# Shaping a minibinder to a bacterial carboxymuconolactone decarboxylase family protein

The chemical problem at this site is to cover greasy side chains while accommodating the polar groups around them. The target, a bacterial protein of the carboxymuconolactone decarboxylase family, presents aromatic rings and a methionine alongside glutamines, a lysine and loops with exposed backbone. No binding was measured: every structure and outcome here is a computational prediction.

Target sequence: MRRSAMSYAIHDKQSAPEASREVLEQAEQAYGFVPNLFGVLAESPAALRAYTAVTDILQHAGLNPVEQQVVMLTVSADNGCTYCVGAHSGLAQMVKMDPAVLEALREQRELPDAKLEVLRRFTLAVLSHRGWVPEAELQTFHEAGYGQREVLDVITIVALKTLSNYTNHIAGTPLDQAFAGLEWEPARATG

Starting binder, 63 residues: QTKREKYREELLRLFDEWTNGEGSPELFNAILTTFSKYLRTGDDDDDDDEEIYRMLERIASFL

Predicted starting complex, target first:
Amino acid sequence: MRRSAMSYAIHDKQSAPEASREVLEQAEQAYGFVPNLFGVLAESPAALRAYTAVTDILQHAGLNPVEQQVVMLTVSADNGCTYCVGAHSGLAQMVKMDPAVLEALREQRELPDAKLEVLRRFTLAVLSHRGWVPEAELQTFHEAGYGQREVLDVITIVALKTLSNYTNHIAGTPLDQAFAGLEWEPARATG
Amino acid sequence: QTKREKYREELLRLFDEWTNGEGSPELFNAILTTFSKYLRTGDDDDDDDEEIYRMLERIASFL
């Protein structure tokens, strides 16, 4: 059963709680529109601010922009978030992700880059084990050149995407027209 | 004129629209779509197109 957004507003700068308006105004100025996710989150100024604060802090992460989008897309596809896979496909293109890597992420298949595939596998291990990552998988991650900083960066992105993915599941957030052509559905057992 | 040169010219035109006017979801999508096509012509290797990437970074860095 699809969860409906019948009761969730997609706020704009005029309808949002006052504490959310500055963030929505900044988004409008930056993008020319308020992303629907931000409009939904705005009902809780704390949720909206948490999302944007963590997103901003990730500029200082050890994971580079492409690696961050690998983690964002891995989590979002694993959680089945159609909105976030669509939006992050667009952002991945803007950070010059190899189209073959993006396609593999959207299909939830092995990536054609060995180091990025280790990152994807580790991210999946964090999700499936709820953080209790087996020692062997952690060792593989470290052997690929990722340290404790990147372990914590992955966890930070998992937290961020849990906030957005679960919000979108409950609210039924529609994908913005800005991401037209990037629509995504969870993989099916047959092709 | 190659397909890559055409896409580059289109990107610069779209960035000019962005800079001189209000952004929109349609303009954002046009930039994404044209950049995706530009990337697929993929022979850019030695020729760092700093102007295109600087403009994309400016758009992507606004929250």

In the starting model, the binder's second helix lays P25, F28, L32 and F35 across a target surface that includes F33, M94, A178 and F179. Binder N29 hydrogen-bonds to the backbone of target A178 and A180. W18, on the binder's first helix, touches target Y31, as does the binder's C-terminal end.

Every mutation is in the binder, and each mutant is compared with the baseline, the best design so far. Mutations come in pairs, so their separate effects can only be inferred.

## The second helix and its surroundings

With L32D and F35Y, the binder is predicted to grip the target worse, and the starting design remains the baseline. Binder L32 rests on target G90, M94 and F179, and binder F35 on target Q93 and M94. The mutant cannot be placed reliably, so its contacts are unknown. Burying a carboxylate is costly, which makes aspartate a plausible liability here, though the tyrosine hydroxyl could also matter.

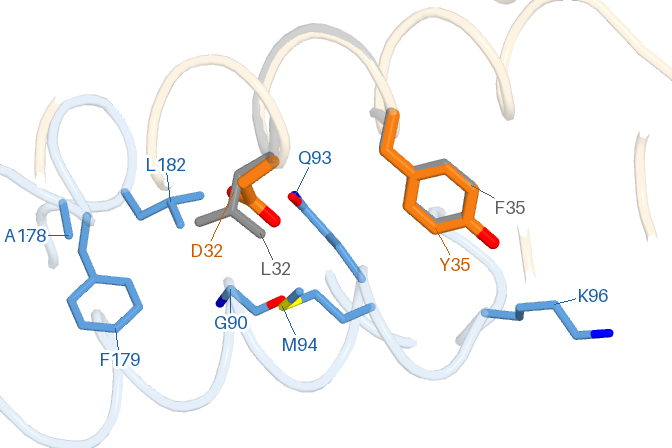
L32D and F35Y laid onto the earlier pose near target G90, Q93, M94 and F179, with old side chains gray, new ones orange and target residues blue. Here and below, any dashes link polar atoms that lie close in one sampled model; the description keeps to bonds found in a majority of the models.

The sequence containing L39N and S61R is predicted to bind more tightly and becomes the baseline. Position 39 goes from grazing target Q93 to making no lasting contact. On the third helix, S61 has no steady partner, whereas the longer R61 brushes target Y31, T55, D56 and Q59. Binder L63 also gains a backbone hydrogen bond to target Y51 and packing against target F179. Arginine may suit the nearby acidic D56, but no salt bridge appears.

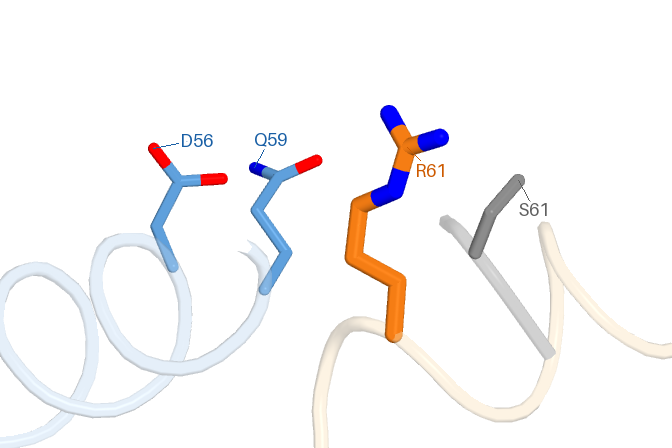
S61R beside target D56 and Q59.

From what the model says, N29H with F35Y likely diminishes binding, so neither is kept. The changes replace the amide that bonds to the target's A178 and A180 backbone and add a hydroxyl to the ring beside target Q93. No dependable pose emerges. F35Y has now appeared in two weaker mutants, which casts suspicion on it without isolating it.

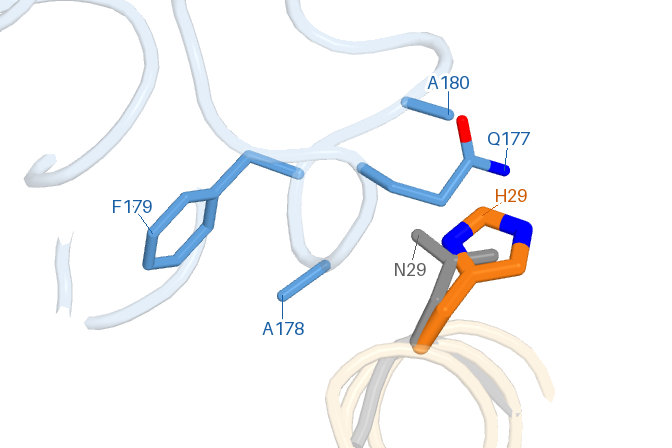
N29H by the target loop from Q177 to A180.

L32V with S36Y is flagged as probably far looser than the baseline and is dropped. In the baseline, binder L32 covers target G90 and M94, while binder S36 only skims target Q93. The mutant's placement is uncertain. Valine may reach too little of the surface, and tyrosine may be too bulky for its neighborhood.

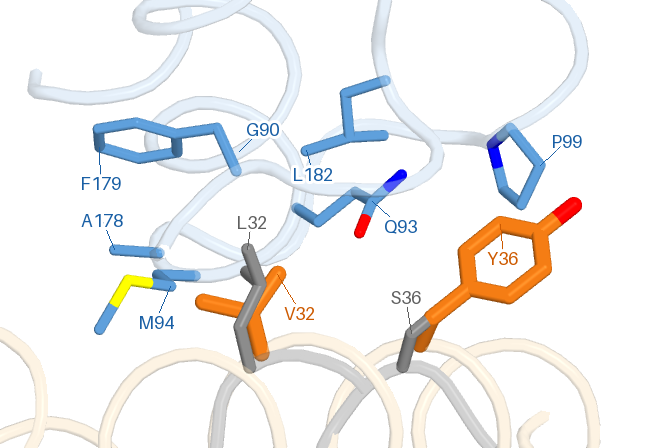
L32V and S36Y near target G90, Q93 and M94.

In terms of predicted binding, L32F with F62L is a step backward, and the baseline stands. One change puts a rigid ring where leucine meets target G90 and M94. The other removes the ring that lies against target A30 and Y31. The model settles on no arrangement, leaving either change a possible cause.

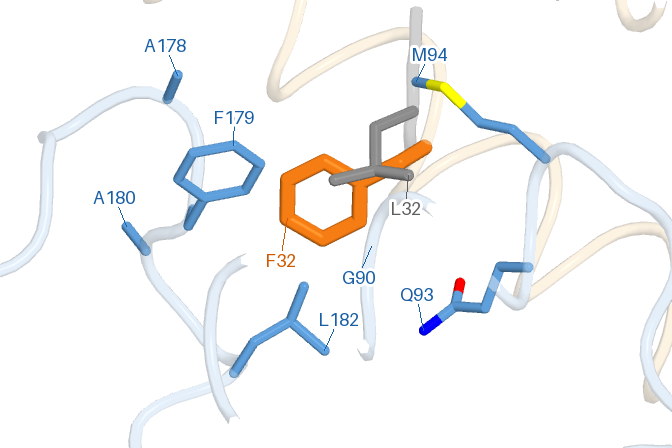
L32F near target G90, M94 and F179.

## The third helix and the edges of the patch

With Y53D and F62I, the binder is expected to grip better, and both mutations enter the baseline. Binder Y53 merely leans on target K96, while D53 forms a salt bridge with it, a natural use of a lysine at the rim. Binder I62 still touches target Y31 but gives up the phenylalanine's contact with target A30 and its backbone hydrogen bond to Y31. The backbone of binder L63 trades its bond to target Y31 for one to H88. Charge pairing and a reseated C-terminus may both contribute.

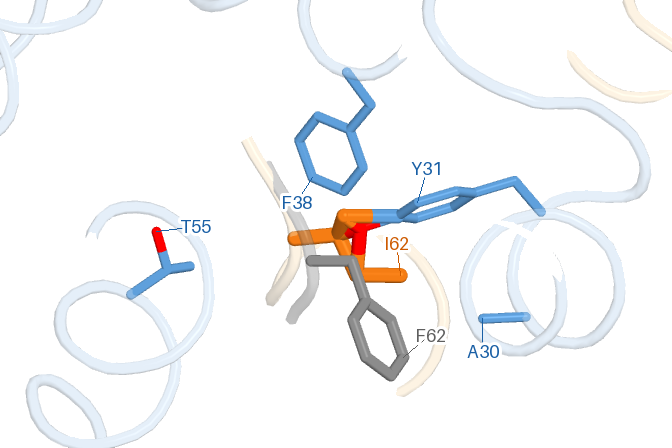
F62I among target A30, Y31, F38 and T55.

The sequence containing P25Y and L32F is predicted to bind far more loosely and is set aside. Binder P25 nestles against target F33, Q177 and A178, and binder L32 against target G90, Q93 and M94. No trustworthy complex is obtained. Both replacements add bulk to the same helix, so crowding is a reasonable guess.

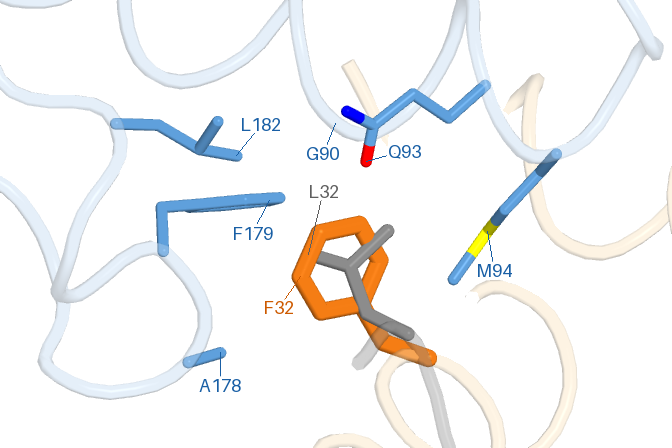
L32F beside target G90, Q93 and M94.

According to the model, P25A with S36T likely enhances binding, and this mutant becomes the baseline. Binder A25 keeps proline's contacts with target F33, Q177 and A178. Where serine hardly reaches target Q93, binder T36 packs against it and forms a hydrogen bond, as befits a side chain with both a methyl and a hydroxyl. Binder I62 picks up target F33, although binder L63 loses its bond to target Y51.

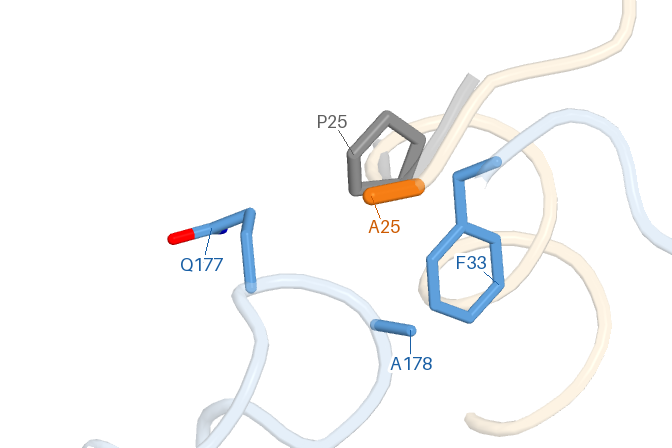
P25A against target F33, Q177 and A178.

## The aromatic patch and the neighboring loop

F28W with N29H comes out as probably looser than the baseline and is not kept. Binder W28 retains the phenylalanine's contacts with target F33, M94, A178 and F179 and adds L91. Binder H29 bonds to the backbone of target A180 but no longer to that of A178. Binder D48 gains a salt bridge to target K96, while binder A25 loses target Q177. Added contacts evidently need not mean a better fit.

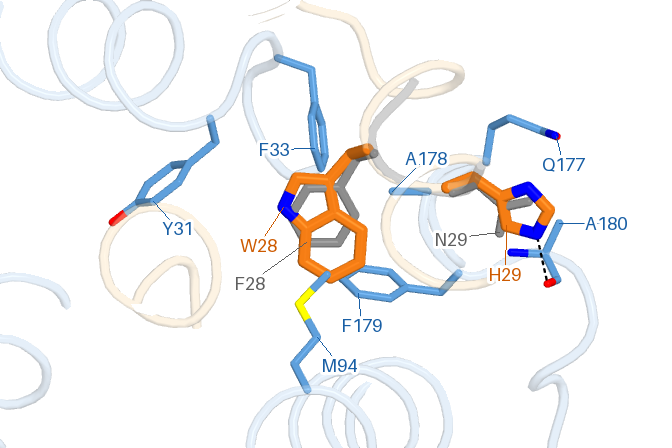
F28W and N29H near target F33, M94 and the loop from Q177 to A180.

For predicted binding, N29H with D46S is neither a gain nor a loss, and the baseline is unchanged. H29 again keeps only the hydrogen bond to target A180, and binder loop position 46 has no steady target contact with either side chain. Binder A25 and E26 lose their hold on the target loop, while binder A60 gains target M94 and binder L63 regains target Y51. Histidine thus seems tolerable, which points toward F28W and F35Y as the liabilities in its earlier pairings.

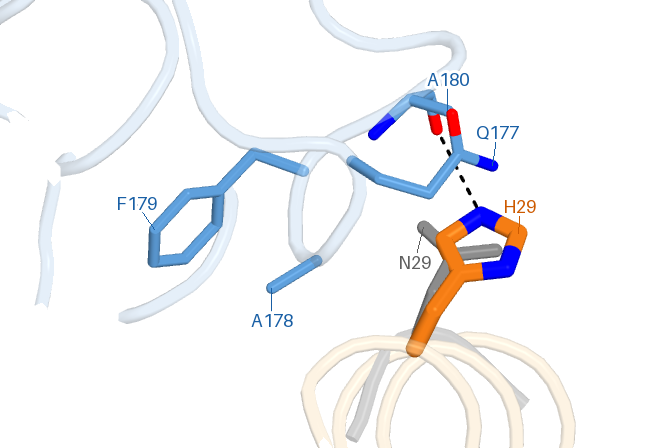
N29H alongside target Q177, A178, F179 and A180.

With D16A and I59L, the binder is predicted to grip far better, and both are carried forward. Position 16, on the first helix, has no steady target contact before or after. Binder L59 touches target M94 just as isoleucine does, but binder L56 and A60 now join it, and binder D48 pairs with target K96. Leucine may let the third helix settle around the methionine. Alanine also favors helices more than aspartate does, so the credit cannot be divided.

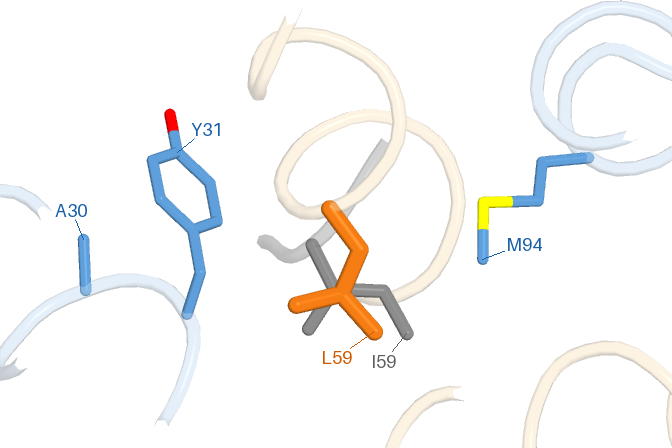
I59L near target A30, Y31 and M94.

The sequence containing F28Y and L59Y is expected to bind more loosely and is discarded. Binder Y28 keeps the same partners, target F33, M94, A178 and F179, but brings a hydroxyl into largely nonpolar surroundings. Binder Y59 only grazes target A30 and M94, in place of leucine's steady contact with the methionine. Either could account for the loss.

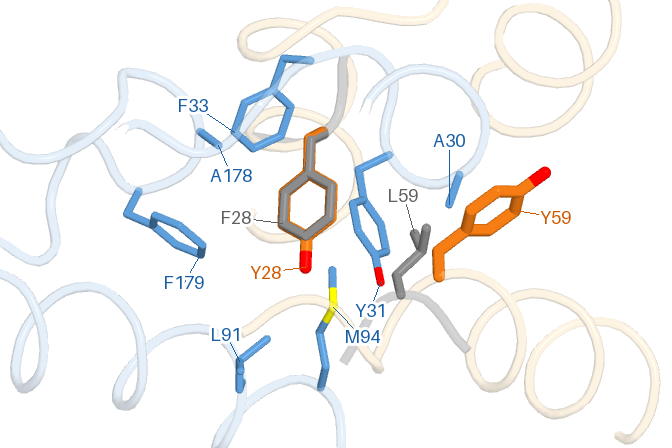
F28Y and L59Y among target A30, Y31, F33, M94 and F179.

## Both ends of the binder's face

The model suggests that A25V with I62W greatly diminishes binding, so the baseline holds. Binder V25 keeps target F33 and A178 and adds Q177. Baseline I62 sits among target Y31, F33, P35 and L91, whereas W62 keeps only Y31 of these, bonding to its backbone and turning toward target Q26 and A27. Despite some new contacts around target A30 and Y31, binder E26, N29 and T36 each lose an interaction. The indole may be too large for isoleucine's niche.

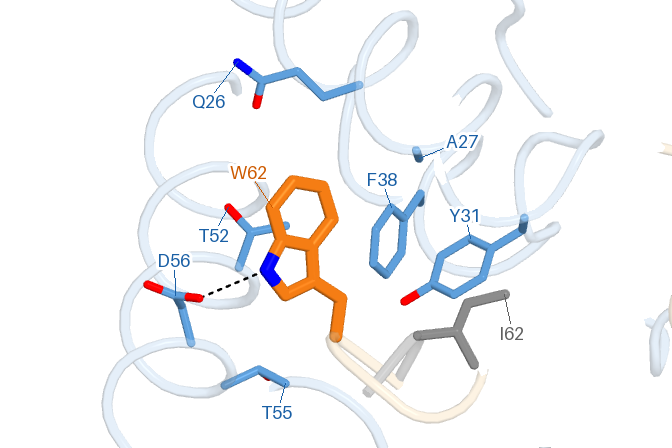
I62W near target Q26, A27 and Y31.

A25F with L59Y is flagged as probably much looser than the baseline and goes no further. Rings replace the alanine against target F33 and A178 and the leucine against target M94, and the model cannot dock the result convincingly. Both mutants with an aromatic at position 25 fare very poorly, consistent with limited room, though each carries another suspect change.

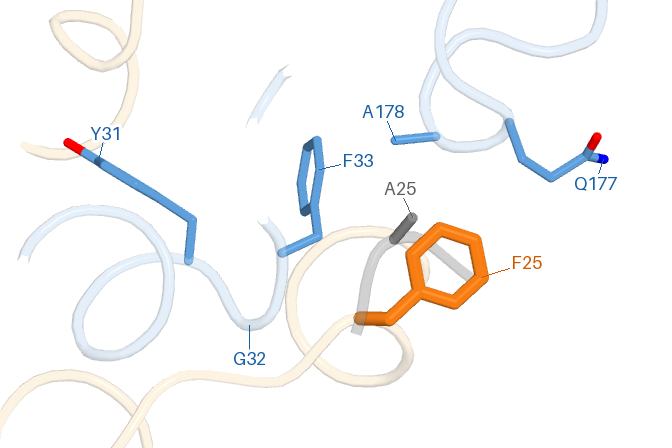
A25F near target F33, Q177 and A178.

In predicted binding, W18P with E57S falls behind the baseline and is not adopted. Binder W18 covers target Y31 and G32, a contact that proline loses, and proline may also disturb the first helix. Position 57 has no steady partner either way. Binder T36 loses its packing on target Q93. New hydrogen bonds from binder S24 and R58 to the backbone of target G32 and A30, respectively, apparently do not compensate.

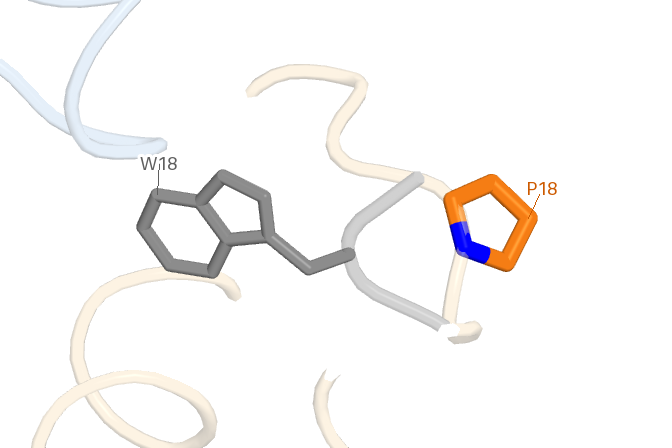
W18P with the old binder laid onto the new pose, where no target residue is near enough to draw.

With N29Y and L56A, the binder is predicted to grip about the same, and the baseline stays. Binder Y29 lies against target A178 and A180 without asparagine's hydrogen bonds, and binder A56 still touches target M94. Binder A25, E26 and A60 each shed a contact. Ring packing may substitute for hydrogen bonding at position 29, unless the two mutations offset each other.

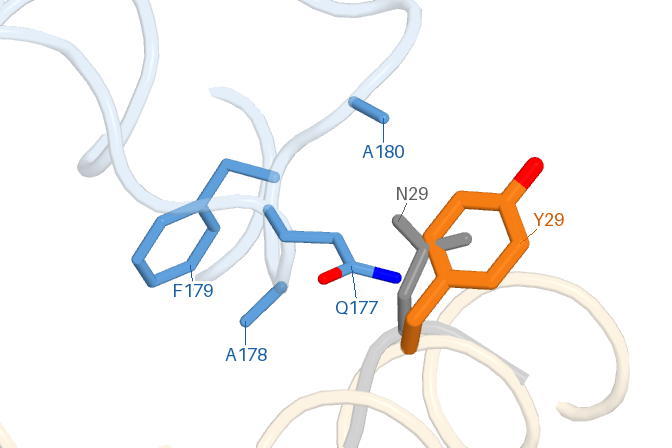
N29Y beside the target loop from Q177 to A180.

The sequence containing S24F and I62L is computed to bind far more loosely and is left behind. Binder S24, in a loop, lightly brushes target Y31, G32 and F33, while binder I62 fits among target Y31, F33, P35 and L91. The mutant has no credible pose to inspect. A ring at 24 could crowd the target, or leucine's different branching could spoil the fit at 62.

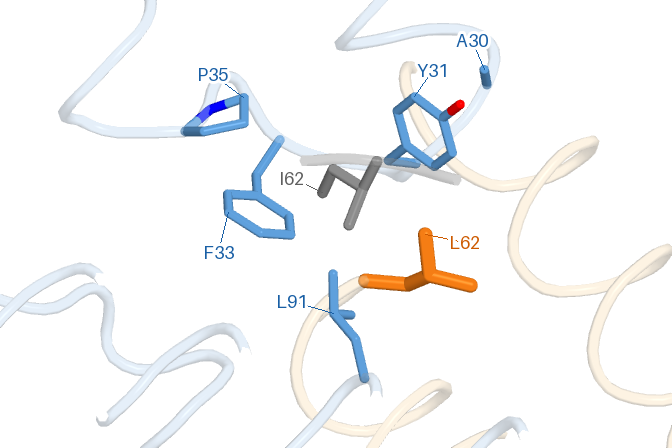
I62L laid onto the earlier pose near target Y31, F33, P35 and L91.

By the model's account, E26T with I62M likely weakens binding, and neither is retained. Binder E26 rests against target Q177, which the shorter threonine scarcely reaches. Binder M62 keeps target Y31, F33 and P35 but exchanges L91 for F179. Lost reach at 26 or methionine's greater flexibility could be responsible.

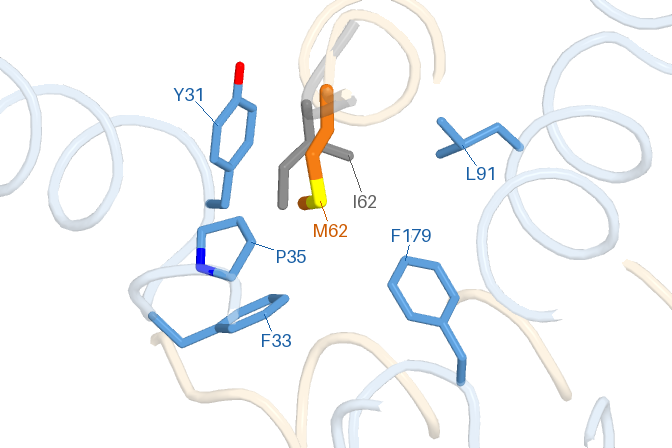
I62M among target Y31, F33, P35, L91 and F179.

## What this target wants from a binder

The best design overall is the baseline established by D16A and I59L, which also carries L39N, S61R, Y53D, F62I, P25A and S36T. It is predicted to bind far better than the starting design, and its interface is modelled with confidence.

Final binder: QTKREKYREELLRLFAEWTNGEGSAELFNAILTTFTKYNRTGDDDDDDDEEIDRMLERLARIL

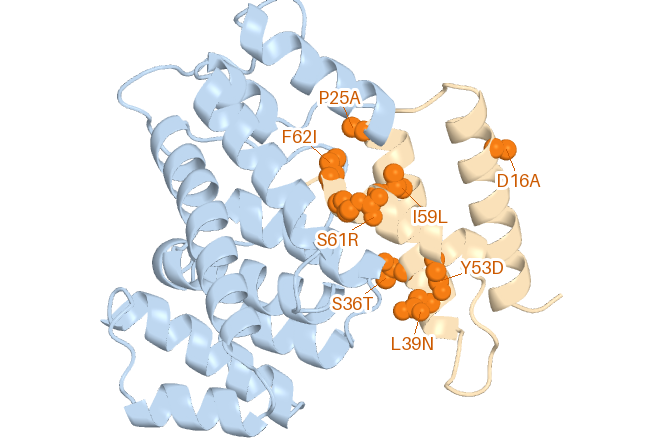
The whole final complex, with the target pale blue, the binder pale orange and side chains that differ from the start shown as orange spheres.

The predictions favor a closely fitted nonpolar center. Target M94 is its hub, surrounded by binder F28, L32, F35, L56, L59 and A60, with F28 also reaching target F33 and F179. Binder I62 supplies a compact, branched side chain for target Y31, F33, P35 and L91. Beside it, binder L63 covers target P35, L37, F38 and F179, while binder W18 lies over target Y31 and G32.

At the rim, the predictions favor a small residue at binder position 25, threonine at 36 beside target Q93, and aspartates at 48 and 53 to pair with target K96. Binder E26 and N29 meet the target loop from Q177 to A180, although position 29 appears to tolerate histidine or tyrosine.

The modelled results argue against aromatics at binder positions 24, 25, 36 and 59, against enlarging or hydroxylating the central phenylalanines, and against proline at 18. Every mutant that replaces L32 or I62 is also predicted to bind worse. Each of these warnings rests on paired mutations, but together they favor nonpolar side chains sized to the surface, edged with polar groups that have a partner.